# Design review: an antibody Fv against a heavy metal transporter

The target is a heavy metal transporter from Betaproteobacteria, possibly a single domain of it. The site spans a cysteine-bearing loop, the helix that follows, a neighbouring strand and the end of a second helix.

Target sequence: MVTFEVKGMTCGHCAGLITKALKDLDSAAKVTIDIEQHLVSVVPIEATVEELQEAIVEAGYTQMPMV

Starting Fv: VH: QVQLQETGGGLVQPGGSMKISCVTSGFTFDILLMSWVRQSPGKGLEWVAEILKVDETETTYYAPSVKGRFTVSRDDSQNMVYLQMNNLRAEDTGIYYCAQKEDDIIVAVYWGQGTTVTVSS VL: DIVLTQTPLTLPVSPGQRATISCRASQSVYRGRYSLLNWYQQKPGQPPKLLVHAASNLVSGVPARFSGSGSGTDFTLTIHPVEPEDFATYYCQQDSGYPYTFGGGTKLEIK

Co-folded model of the target and the binder:
């Protein structure tokens, strides 16, 4: 499970776009959204961490990996 | 065809409670974004609450005017979304719509016909 | 909260003319790659109907006489030419942050 902080994710619309971008990349991945803390957690099936980061950036959002 | 229908509105006294429902059809649950929006002559259109379901996790968000008094929930087996409204006030009076965001554009495209809630003595 | 201010409140026009409705946001509604500003039409006794999303994207099935423009804080809905079925109330709405908010509405009336 990889968690990203996405401070630009401020509502359900942003969460929806980010989730769609991640699912388009890795359709079987499990995604968890916390808008209030600006957190996106992913359990990938096929995608690498770098590919997940790139998908978020291509949707127009800045992300920071969490430990 | 996505079709939404609200039910359960009516007259209630200030301080009372009411639960309204939205029947949904014809959609899948990969991502669910559904809002309650109300409308009154004095305040126009006002977003009330939203439920976001992604995979097995669902979260709810509320307008400041209703937070702590209103609760959104759902029942997947019946394609229902609910709004429990407690400690109702006169300013809660209005037509309550359920509105669902379309998966591709993530904007509310599907709206029910609304159910009227009247909070009056 | 992001306040959306619509002008005018009432817009009398004759069929065949151009109608221009303005929406100003108190803060930028730009998120990701889009200005998250939508336009809805509402007729009496009906729910809102989405016309335009992300400032300028016309919803499928909406007539080409409708168009949206603007970015950041200043947005416009244009109807040209106005048809008899277009007399209704129009609302802008933002999806860029909670709470989502609507403009106060512009009533398009027959002149």
């Amino acid at each position: 499970m990889v968690t990203f902080e996405v401070k630009g994710m401020t509502c359900g619309h942003c969460a929806g776009l980010i989730t769609k971008a991640l699912k388009d990349l890795d359709s079987a991945a499990k995604v968890t959204i916390d808008i209030e803390q600006h957190l996106v957690s992913v359990v990938p099936i096929e995608a690498t961490v770098e590919e997940l980061q790139e998908a978020i950036v291509e949707a127009g959002y800045t992300q920071m990996p969490m430990v | 065809q996505v079709q939404l229908q609200e039910t359960g509105g009516g007259l209630v006294q200030p301080g009372g409670s009411m639960k309204i429902s939205c029947v949904t059809s014809g959609f899948t649950f990969d991502i669910l974004l559904m809002s309650w929006v109300r409308q009154s002559p004095g305040k126009g259109l006002e977003w009330v609450a939203e439920i976001l379901k992604v995979d097995e996790t669902e979260t709810t968000y509320y307008a400041p005017s209703v937070k702590g008094r209103f609760t959104v929930s759902r029942d997947d087996s019946q394609n229902m979304v609910y709004l429990q409204m407690n400690n109702l006030r006169a300013e809660d009076t209005g037509i309550y719509y359920c509105a669902q965001k379309e998966d591709d554009i993530i904007v509310a495209v599907y709206w029910g016909q609304g159910t009227t809630v009247t909070v009056s003595s | 909260d992001i306040v959306l201010t619509q002008t005018p409140l009432t817009l009398p026009v004759s069929p065949g003319q151009r109608a221009t409705i303005s929406c100003r946001a108190s803060q930028s509604v730009y998120r990701g790659r889009y200005s998250l500003l939508n336009w809805y039409q509402q007729k009496p006794g009906q729910p809102p109907k989405l016309l335009v999303h992300a400032a300028s994207n016309l919803v499928s099935g909406v007539p080409a006489r409708f168009s949206g423009s603007g970015s950041g804080t200043d947005f416009t809905l244009t109807i040209h030419p106005v048809e008899p079925e277009d007399f209704a109330t129009y609302y802008c709405q933002q999806d860029s942050g909670y709470p989502y908010t609507f403009g106060g509405g512009t009533k398009l009336e027959i002149k």

Numbering runs sequentially along each chain rather than by an antibody scheme. Binder residues are labelled heavy or light, and all others belong to the target. Every structure and outcome here comes from comparing predicted complexes, not from measurement. Each variant is built on and compared with the reference, the best design so far.

## 1. Heavy 106, light 33 and light 97

Heavy Ile106 to Tyr changes a CDR-H3 residue lying against His13, Gly16 and Leu17 on the target's first helix. Light Arg33 to Leu replaces a CDR-L1 side chain that covers Ala59 and Gly60 and hydrogen-bonds to the Val57 and Glu58 backbone. Light Gly97 to Val fills a CDR-L3 position grazing Thr10 and Cys11.

The variant ranks higher and becomes the reference. The tyrosine extends to Lys20 and bonds to the Gly16 backbone, the valine meets Thr10, and the leucine keeps only the packing. Broader coverage probably helps, though no single mutation can be credited.

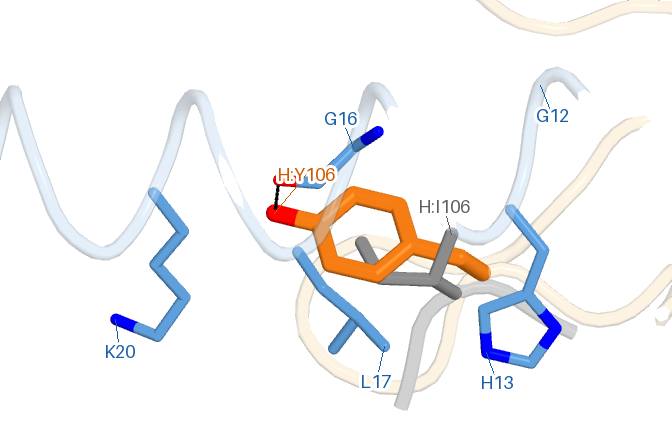
Heavy Ile106 to Tyr, with the old side chain gray, the new one orange and target Gly12, His13, Gly16, Leu17 and Lys20 blue. Here and below, any dashes link polar atoms that lie close in one sampled model; the discussion ignores those that don't recur across predictions.

## 2. Heavy 33, heavy 106 and light 36

Heavy Leu33 to Ser alters a contact with Gly12, heavy Tyr106 to Thr the helix contact, and light Leu36 to Trp a contact with His13.

This combination ranks lower. The tryptophan adds Leu17, but neither small residue holds the target, likely leaving the helix poorly covered.

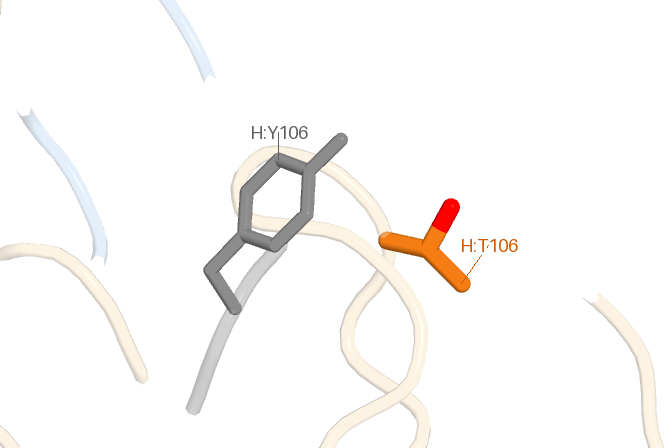
Heavy Tyr106 to Thr, with the old binder laid onto the new pose and no target residue near enough to draw.

## 3. Heavy 59 and 106

Heavy Thr59 to His changes a CDR-H2 residue skimming Ile33, and heavy Tyr106 to Ser removes the ring spanning His13 to Lys20.

The result ranks far lower. The histidine bonds to the Ile33 backbone, but the serine retains only His13, and heavy Tyr61 loses contacts with Ile35 and Glu36. One new hydrogen bond apparently cannot replace that much surface.

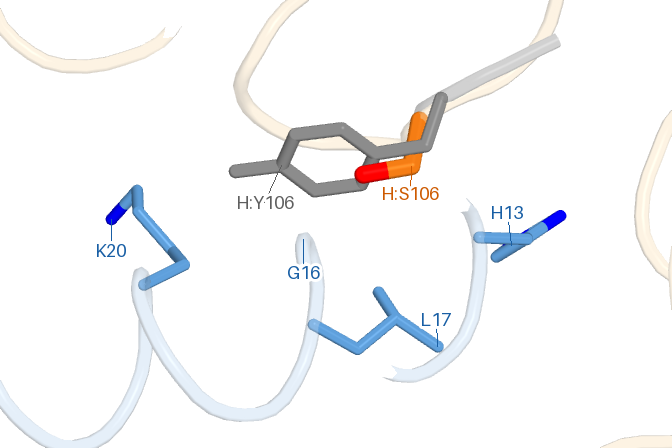
Heavy Tyr106 to Ser beside His13, Gly16, Leu17 and Lys20.

## 4. Heavy 57, heavy 106 and light 33

Heavy Thr57 to Ser trims a contact with Thr32. Heavy Tyr106 to Phe drops the hydroxyl near Gly16, and light Leu33 to Arg restores the original residue over Ala59 and Gly60.

The ranking is about level, and the reference stays. The serine only brushes the strand, the arginine regains its backbone bonds, and the phenylalanine covers the same four helix residues. The ring seems to matter more than its hydroxyl.

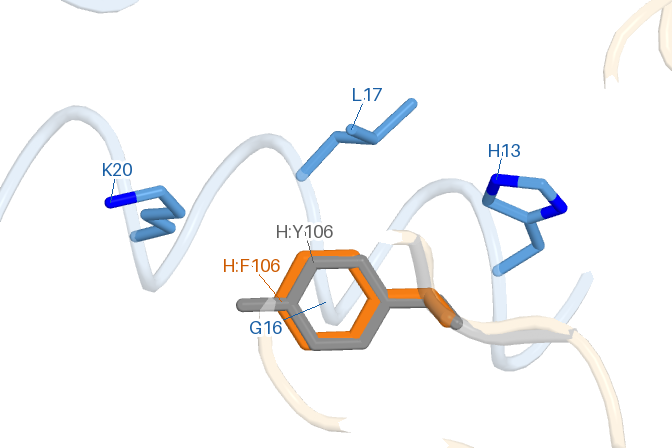
Heavy Tyr106 to Phe beside His13, Gly16, Leu17 and Lys20.

## 5. Heavy 106 and light 96

Heavy Tyr106 to Asp puts a charge against the helix. Light Ser96 to Asp adds another where the binder's backbone bonds to Thr10.

The pair ranks far lower. The Thr10 bond survives, but heavy Asp106 gives up Gly16 and Lys20. Lost packing and the cost of drawing carboxylates out of water are plausible causes.

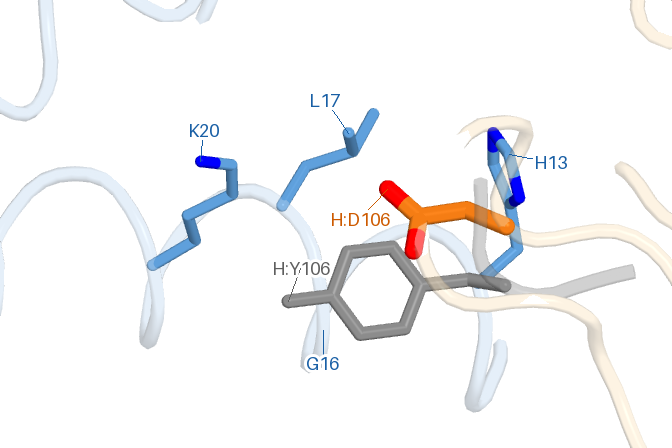
Heavy Tyr106 to Asp beside His13, Gly16, Leu17 and Lys20.

## 6. Heavy 55 and 104

Heavy Asp55 to Val replaces a CDR-H2 residue that forms a salt bridge with Lys23, rests on Lys30 and bonds to the Val31 backbone. Heavy Asp104 to Glu lengthens the salt-bridge partner of Lys20.

This variant ranks far lower. The glutamate keeps its bridge while the valine makes no lasting contact, so the missing carboxylate at heavy 55 is the likelier cause.

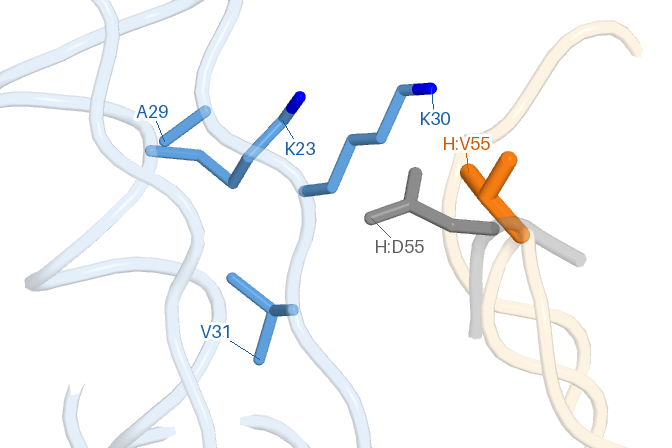
Heavy Asp55 to Val beside Lys23, Ala29, Lys30 and Val31.

## 7. Heavy 50 and 106

Heavy Glu50 to Asp shortens a residue at the edge of Gly12, while heavy Tyr106 to Ser takes the ring off the helix.

Together they rank lower. The aspartate falls out of reach, the serine hardly meets His13 and Leu17, and heavy Ile105 loses its bond to His13. The ring may also steady its neighbours.

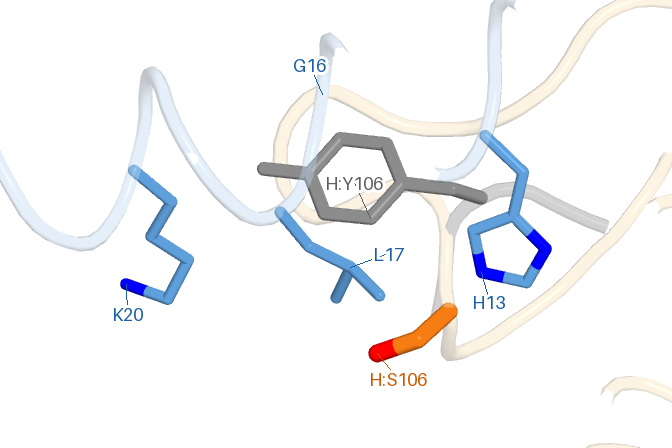
Heavy Tyr106 to Ser beside His13, Gly16, Leu17 and Lys20.

## 8. Heavy 31, heavy 55 and light 33

Heavy Ile31 to Ser changes the CDR-H1 contact with Thr19, heavy Asp55 to Glu extends the partner of Lys23, and light Leu33 to Ser shrinks the cover over Ala59 and Gly60.

The design ranks lower. The glutamate preserves the aspartate's interactions, but both serines shed packing, which probably explains the drop.

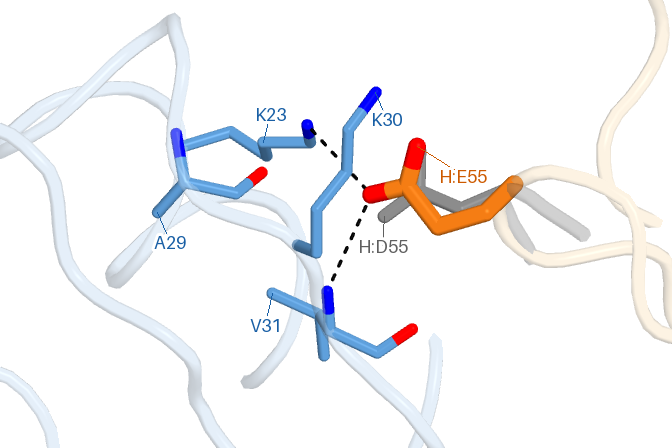
Heavy Asp55 to Glu beside Lys23, Ala29, Lys30 and Val31.

## 9. Heavy 101 and 106

Heavy Lys101 to Ala removes a CDR-H3 charge that just reaches His13. Heavy Tyr106 to Phe changes the ring on the helix.

This one ranks higher, and both mutations pass into the new reference. The alanine makes no steady contact, and the phenylalanine keeps its packing without the hydrogen bonds, so the contacts do not explain the gain. Removing a poorly paired lysine may help, but that mutation is never tested alone.

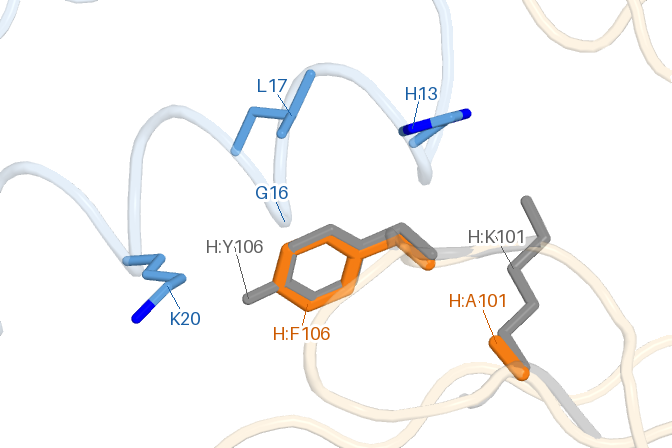
Heavy Tyr106 to Phe and heavy Lys101 to Ala near His13, Gly16, Leu17 and Lys20.

## 10. Heavy 31, heavy 57 and light 96

Heavy Ile31 to Val trims a residue now on Gly16 and Thr19. Heavy Thr57 to Gln lengthens one skirting Thr32, and light Ser96 to Ala changes one bonded to Thr10.

The ranking barely moves, so none is kept. The valine holds both contacts and the glutamine bonds to the Ile33 backbone. The Thr10 bond persists, as expected for one made by the main chain.

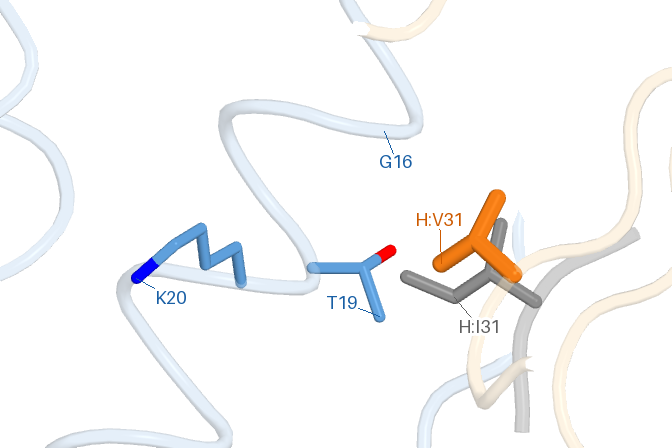
Heavy Ile31 to Val beside Gly16, Thr19 and Lys20.

## 11. Heavy 103 and light 96

Heavy Asp103 to Pro alters a CDR-H3 position with no steady target contact, alongside light Ser96 to Ala at the Thr10 bond.

The variant ties with the reference, which stands. Contacts are unchanged, suggesting that neither original side chain contributes much.

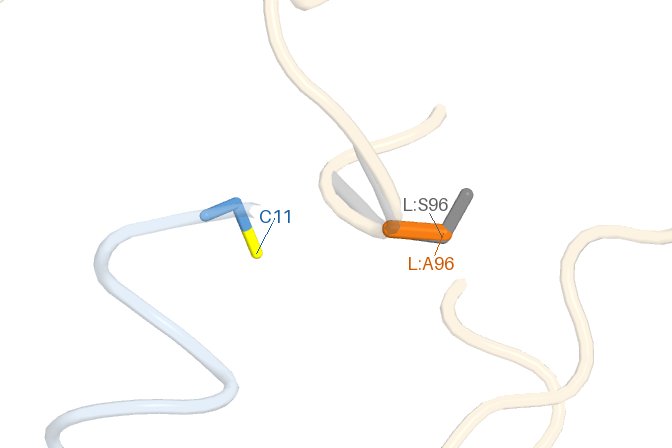
Light Ser96 to Ala beside Cys11.

## 12. Heavy 55, heavy 106 and light 95

Heavy Asp55 to Tyr replaces the salt-bridge partner of Lys23, and heavy Phe106 to Trp enlarges the ring on the helix. Light Asp95 to Asn neutralises a residue that packs against and bonds to His13.

These mutations rank far lower. The tyrosine hydrogen-bonds to Lys23 but abandons Lys30 and Val31, the tryptophan loses Lys20, and the asparagine scarcely reaches His13. Losing both acids probably hurts, though the larger ring may contribute.

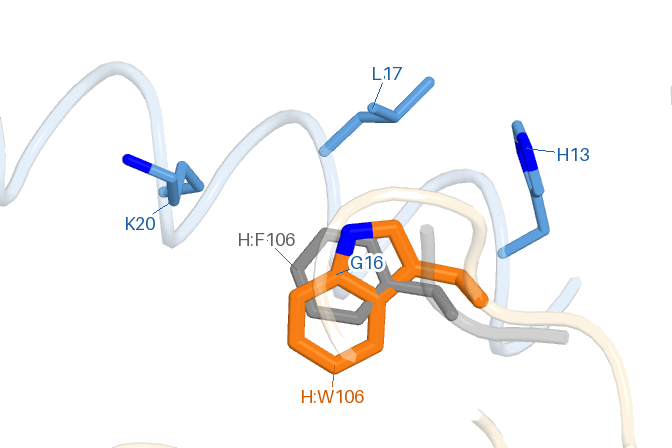
Heavy Phe106 to Trp beside His13, Gly16, Leu17 and Lys20.

## 13. Light 32 and 98

Light Gly32 to Glu adds a CDR-L1 side chain at the fringe of Ala59, Gly60 and Tyr61. Light Tyr98 to Gly removes a ring that lies on Cys11 and Ile35 and bonds to the Gly12 backbone, at a position whose main chain bonds to Thr10.

The outcome ranks far lower. The glutamate meets Gly60, but the glycine keeps only a Thr10 bond, and light Arg31 loses Thr10 and Cys14. The hold on the cysteine loop appears to loosen.

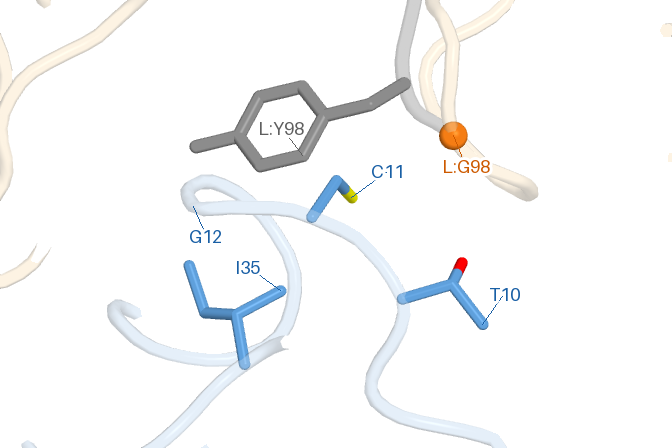
Light Tyr98 to Gly beside Thr10, Cys11, Gly12 and Ile35.

## 14. Heavy 31, heavy 55 and light 32

Heavy Ile31 to Ser changes the contact with Gly16 and Thr19, heavy Asp55 to Glu the bridge to Lys23, and light Gly32 to Phe the position bordering Ala59 to Tyr61.

This set ranks far lower. The glutamate bridges both Lys23 and Lys30, and the phenylalanine reaches Leu17, Ile18 and Tyr61. However, the serine loses the helix and light Tyr34 leaves Leu17, so the added contacts may come at the expense of fit.

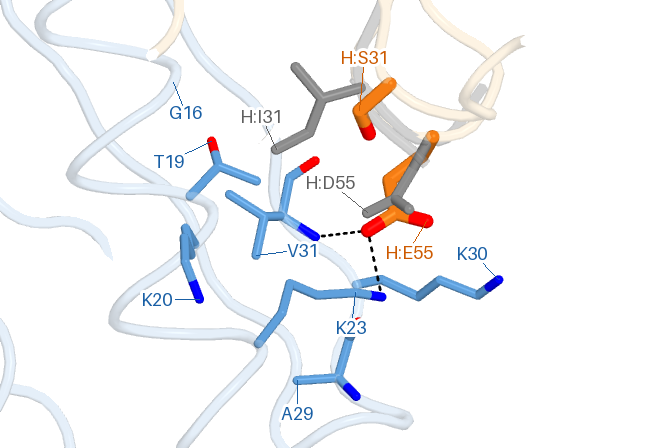
Heavy Asp55 to Glu and heavy Ile31 to Ser near Gly16, Thr19, Lys20, Lys23, Lys30 and Val31.

## 15. Heavy 31 and 57

Heavy Ile31 to Val, on Gly16 and Thr19, is paired with heavy Thr57 to Gln, beside Thr32.

It ranks about the same, leaving the reference in place. The valine again keeps its packing and the glutamine bonds to Ile33. The match with variant 10 suggests that light Ser96 to Ala is neutral.

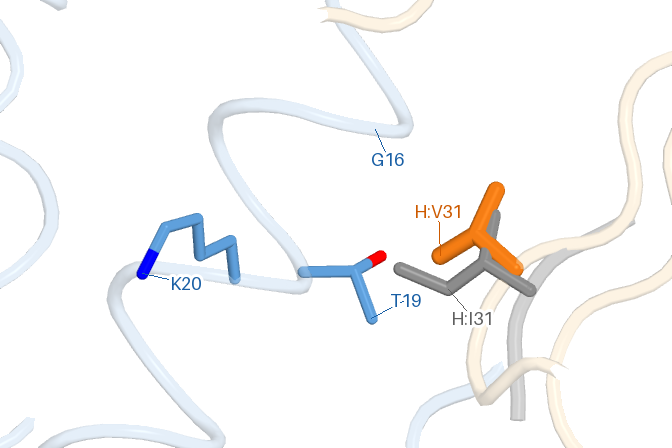
Heavy Ile31 to Val beside Gly16, Thr19 and Lys20.

## 16. Heavy 31, light 34 and light 98

Heavy Ile31 to Met changes the residue on Gly16 and Thr19. Light Tyr34 to Thr removes a ring from Leu17, and light Tyr98 to Asn another from Cys11, Gly12 and Ile35.

The variant ranks far lower. The methionine shifts to Thr19 and Lys20, the threonine loses contact, and the asparagine holds only Thr10 and Cys11. Light Leu33 also leaves Ala59 and Gly60, suggesting that the rings help seat the light chain.

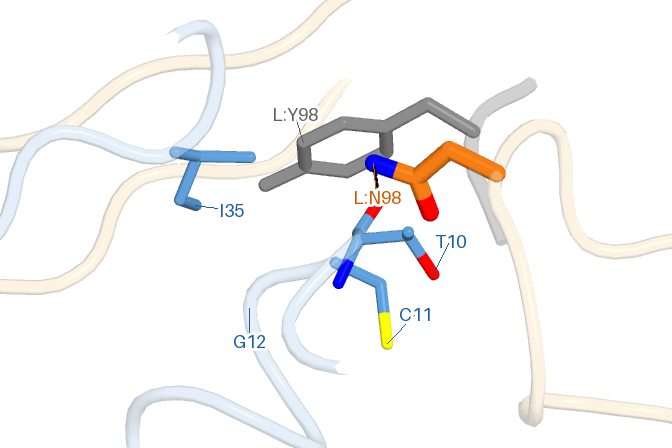
Light Tyr98 to Asn beside Thr10, Cys11, Gly12 and Ile35.

## 17. Light 32 and 97

Light Gly32 to Asn adds a side chain near Ala59 to Tyr61, and light Val97 to Ile enlarges the contact with Thr10.

The pair ranks lower. The isoleucine keeps Thr10 and the asparagine meets Gly60 and Tyr61, but CDR-L1 loses contacts with Cys14, Leu17 and Ala59. That loop may need glycine's small size or flexibility.

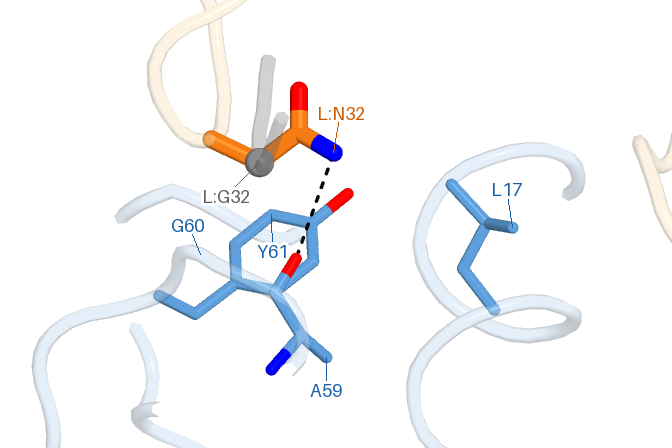
Light Gly32 to Asn beside Leu17, Ala59, Gly60 and Tyr61.

## 18. Heavy 57, light 32 and light 97

Heavy Thr57 to Tyr places a ring near Thr32, light Gly32 to Ser a small side chain near Ala59 to Tyr61, and light Val97 to Tyr a ring on Thr10.

This combination ranks far lower. The new residues pack against Thr32, Tyr61 and Thr10 respectively, yet light Tyr98 loses its main-chain bond to Thr10 and CDR-L1 leaves Leu17 and Ala59. Crowding of the light-chain loops is a plausible cause.

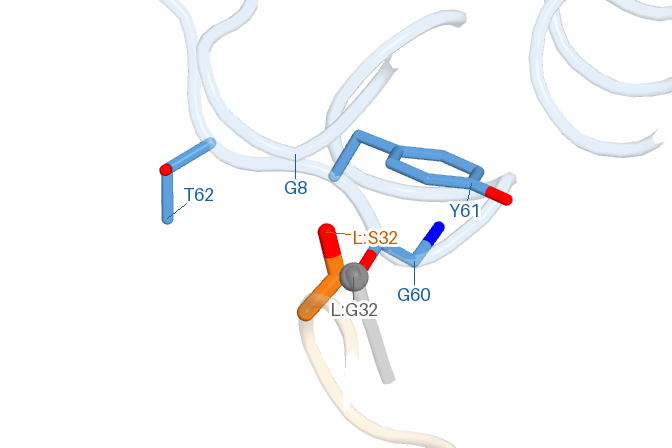
Light Gly32 to Ser near Gly8, Gly60, Tyr61 and Thr62, with the old binder laid onto the new pose.

## What this target wants

The best design is variant 9, which ranks far higher than the start and has a confidently predicted interface. It carries heavy Lys101 to Ala, heavy Ile106 to Phe, light Arg33 to Leu and light Gly97 to Val.

Final Fv: VH: QVQLQETGGGLVQPGGSMKISCVTSGFTFDILLMSWVRQSPGKGLEWVAEILKVDETETTYYAPSVKGRFTVSRDDSQNMVYLQMNNLRAEDTGIYYCAQAEDDIFVAVYWGQGTTVTVSS VL: DIVLTQTPLTLPVSPGQRATISCRASQSVYRGLYSLLNWYQQKPGQPPKLLVHAASNLVSGVPARFSGSGSGTDFTLTIHPVEPEDFATYYCQQDSVYPYTFGGGTKLEIK

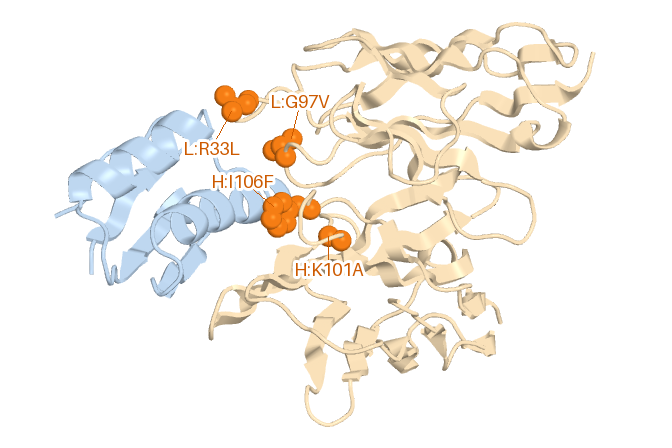
The final complex, with the target pale blue, the binder pale orange and side chains that differ from the start as orange spheres.

On the helix, the predictions favor Phe or Tyr at heavy 106, spanning His13 to Lys20, with Ile or Val at heavy 31 and Tyr at light 34. Near His13 they favor Asp at light 95 and, tentatively, Ala at heavy 101. Lys23 and Lys30 appear to want an acid at heavy 55, where Asp has the best support. On the cysteine loop, the preferred residues are Tyr at light 98 and Val at light 97. Light 33 seems to accept Leu or Arg, while heavy 103 and light 96 tolerate Pro and Ala respectively.

The predictions argue against small polar residues at heavy 31 or 106, losing the acid at heavy 55, removing the ring at light 98, and adding any side chain at light Gly32. Because every variant combines mutations, these preferences are inferences from recurring patterns.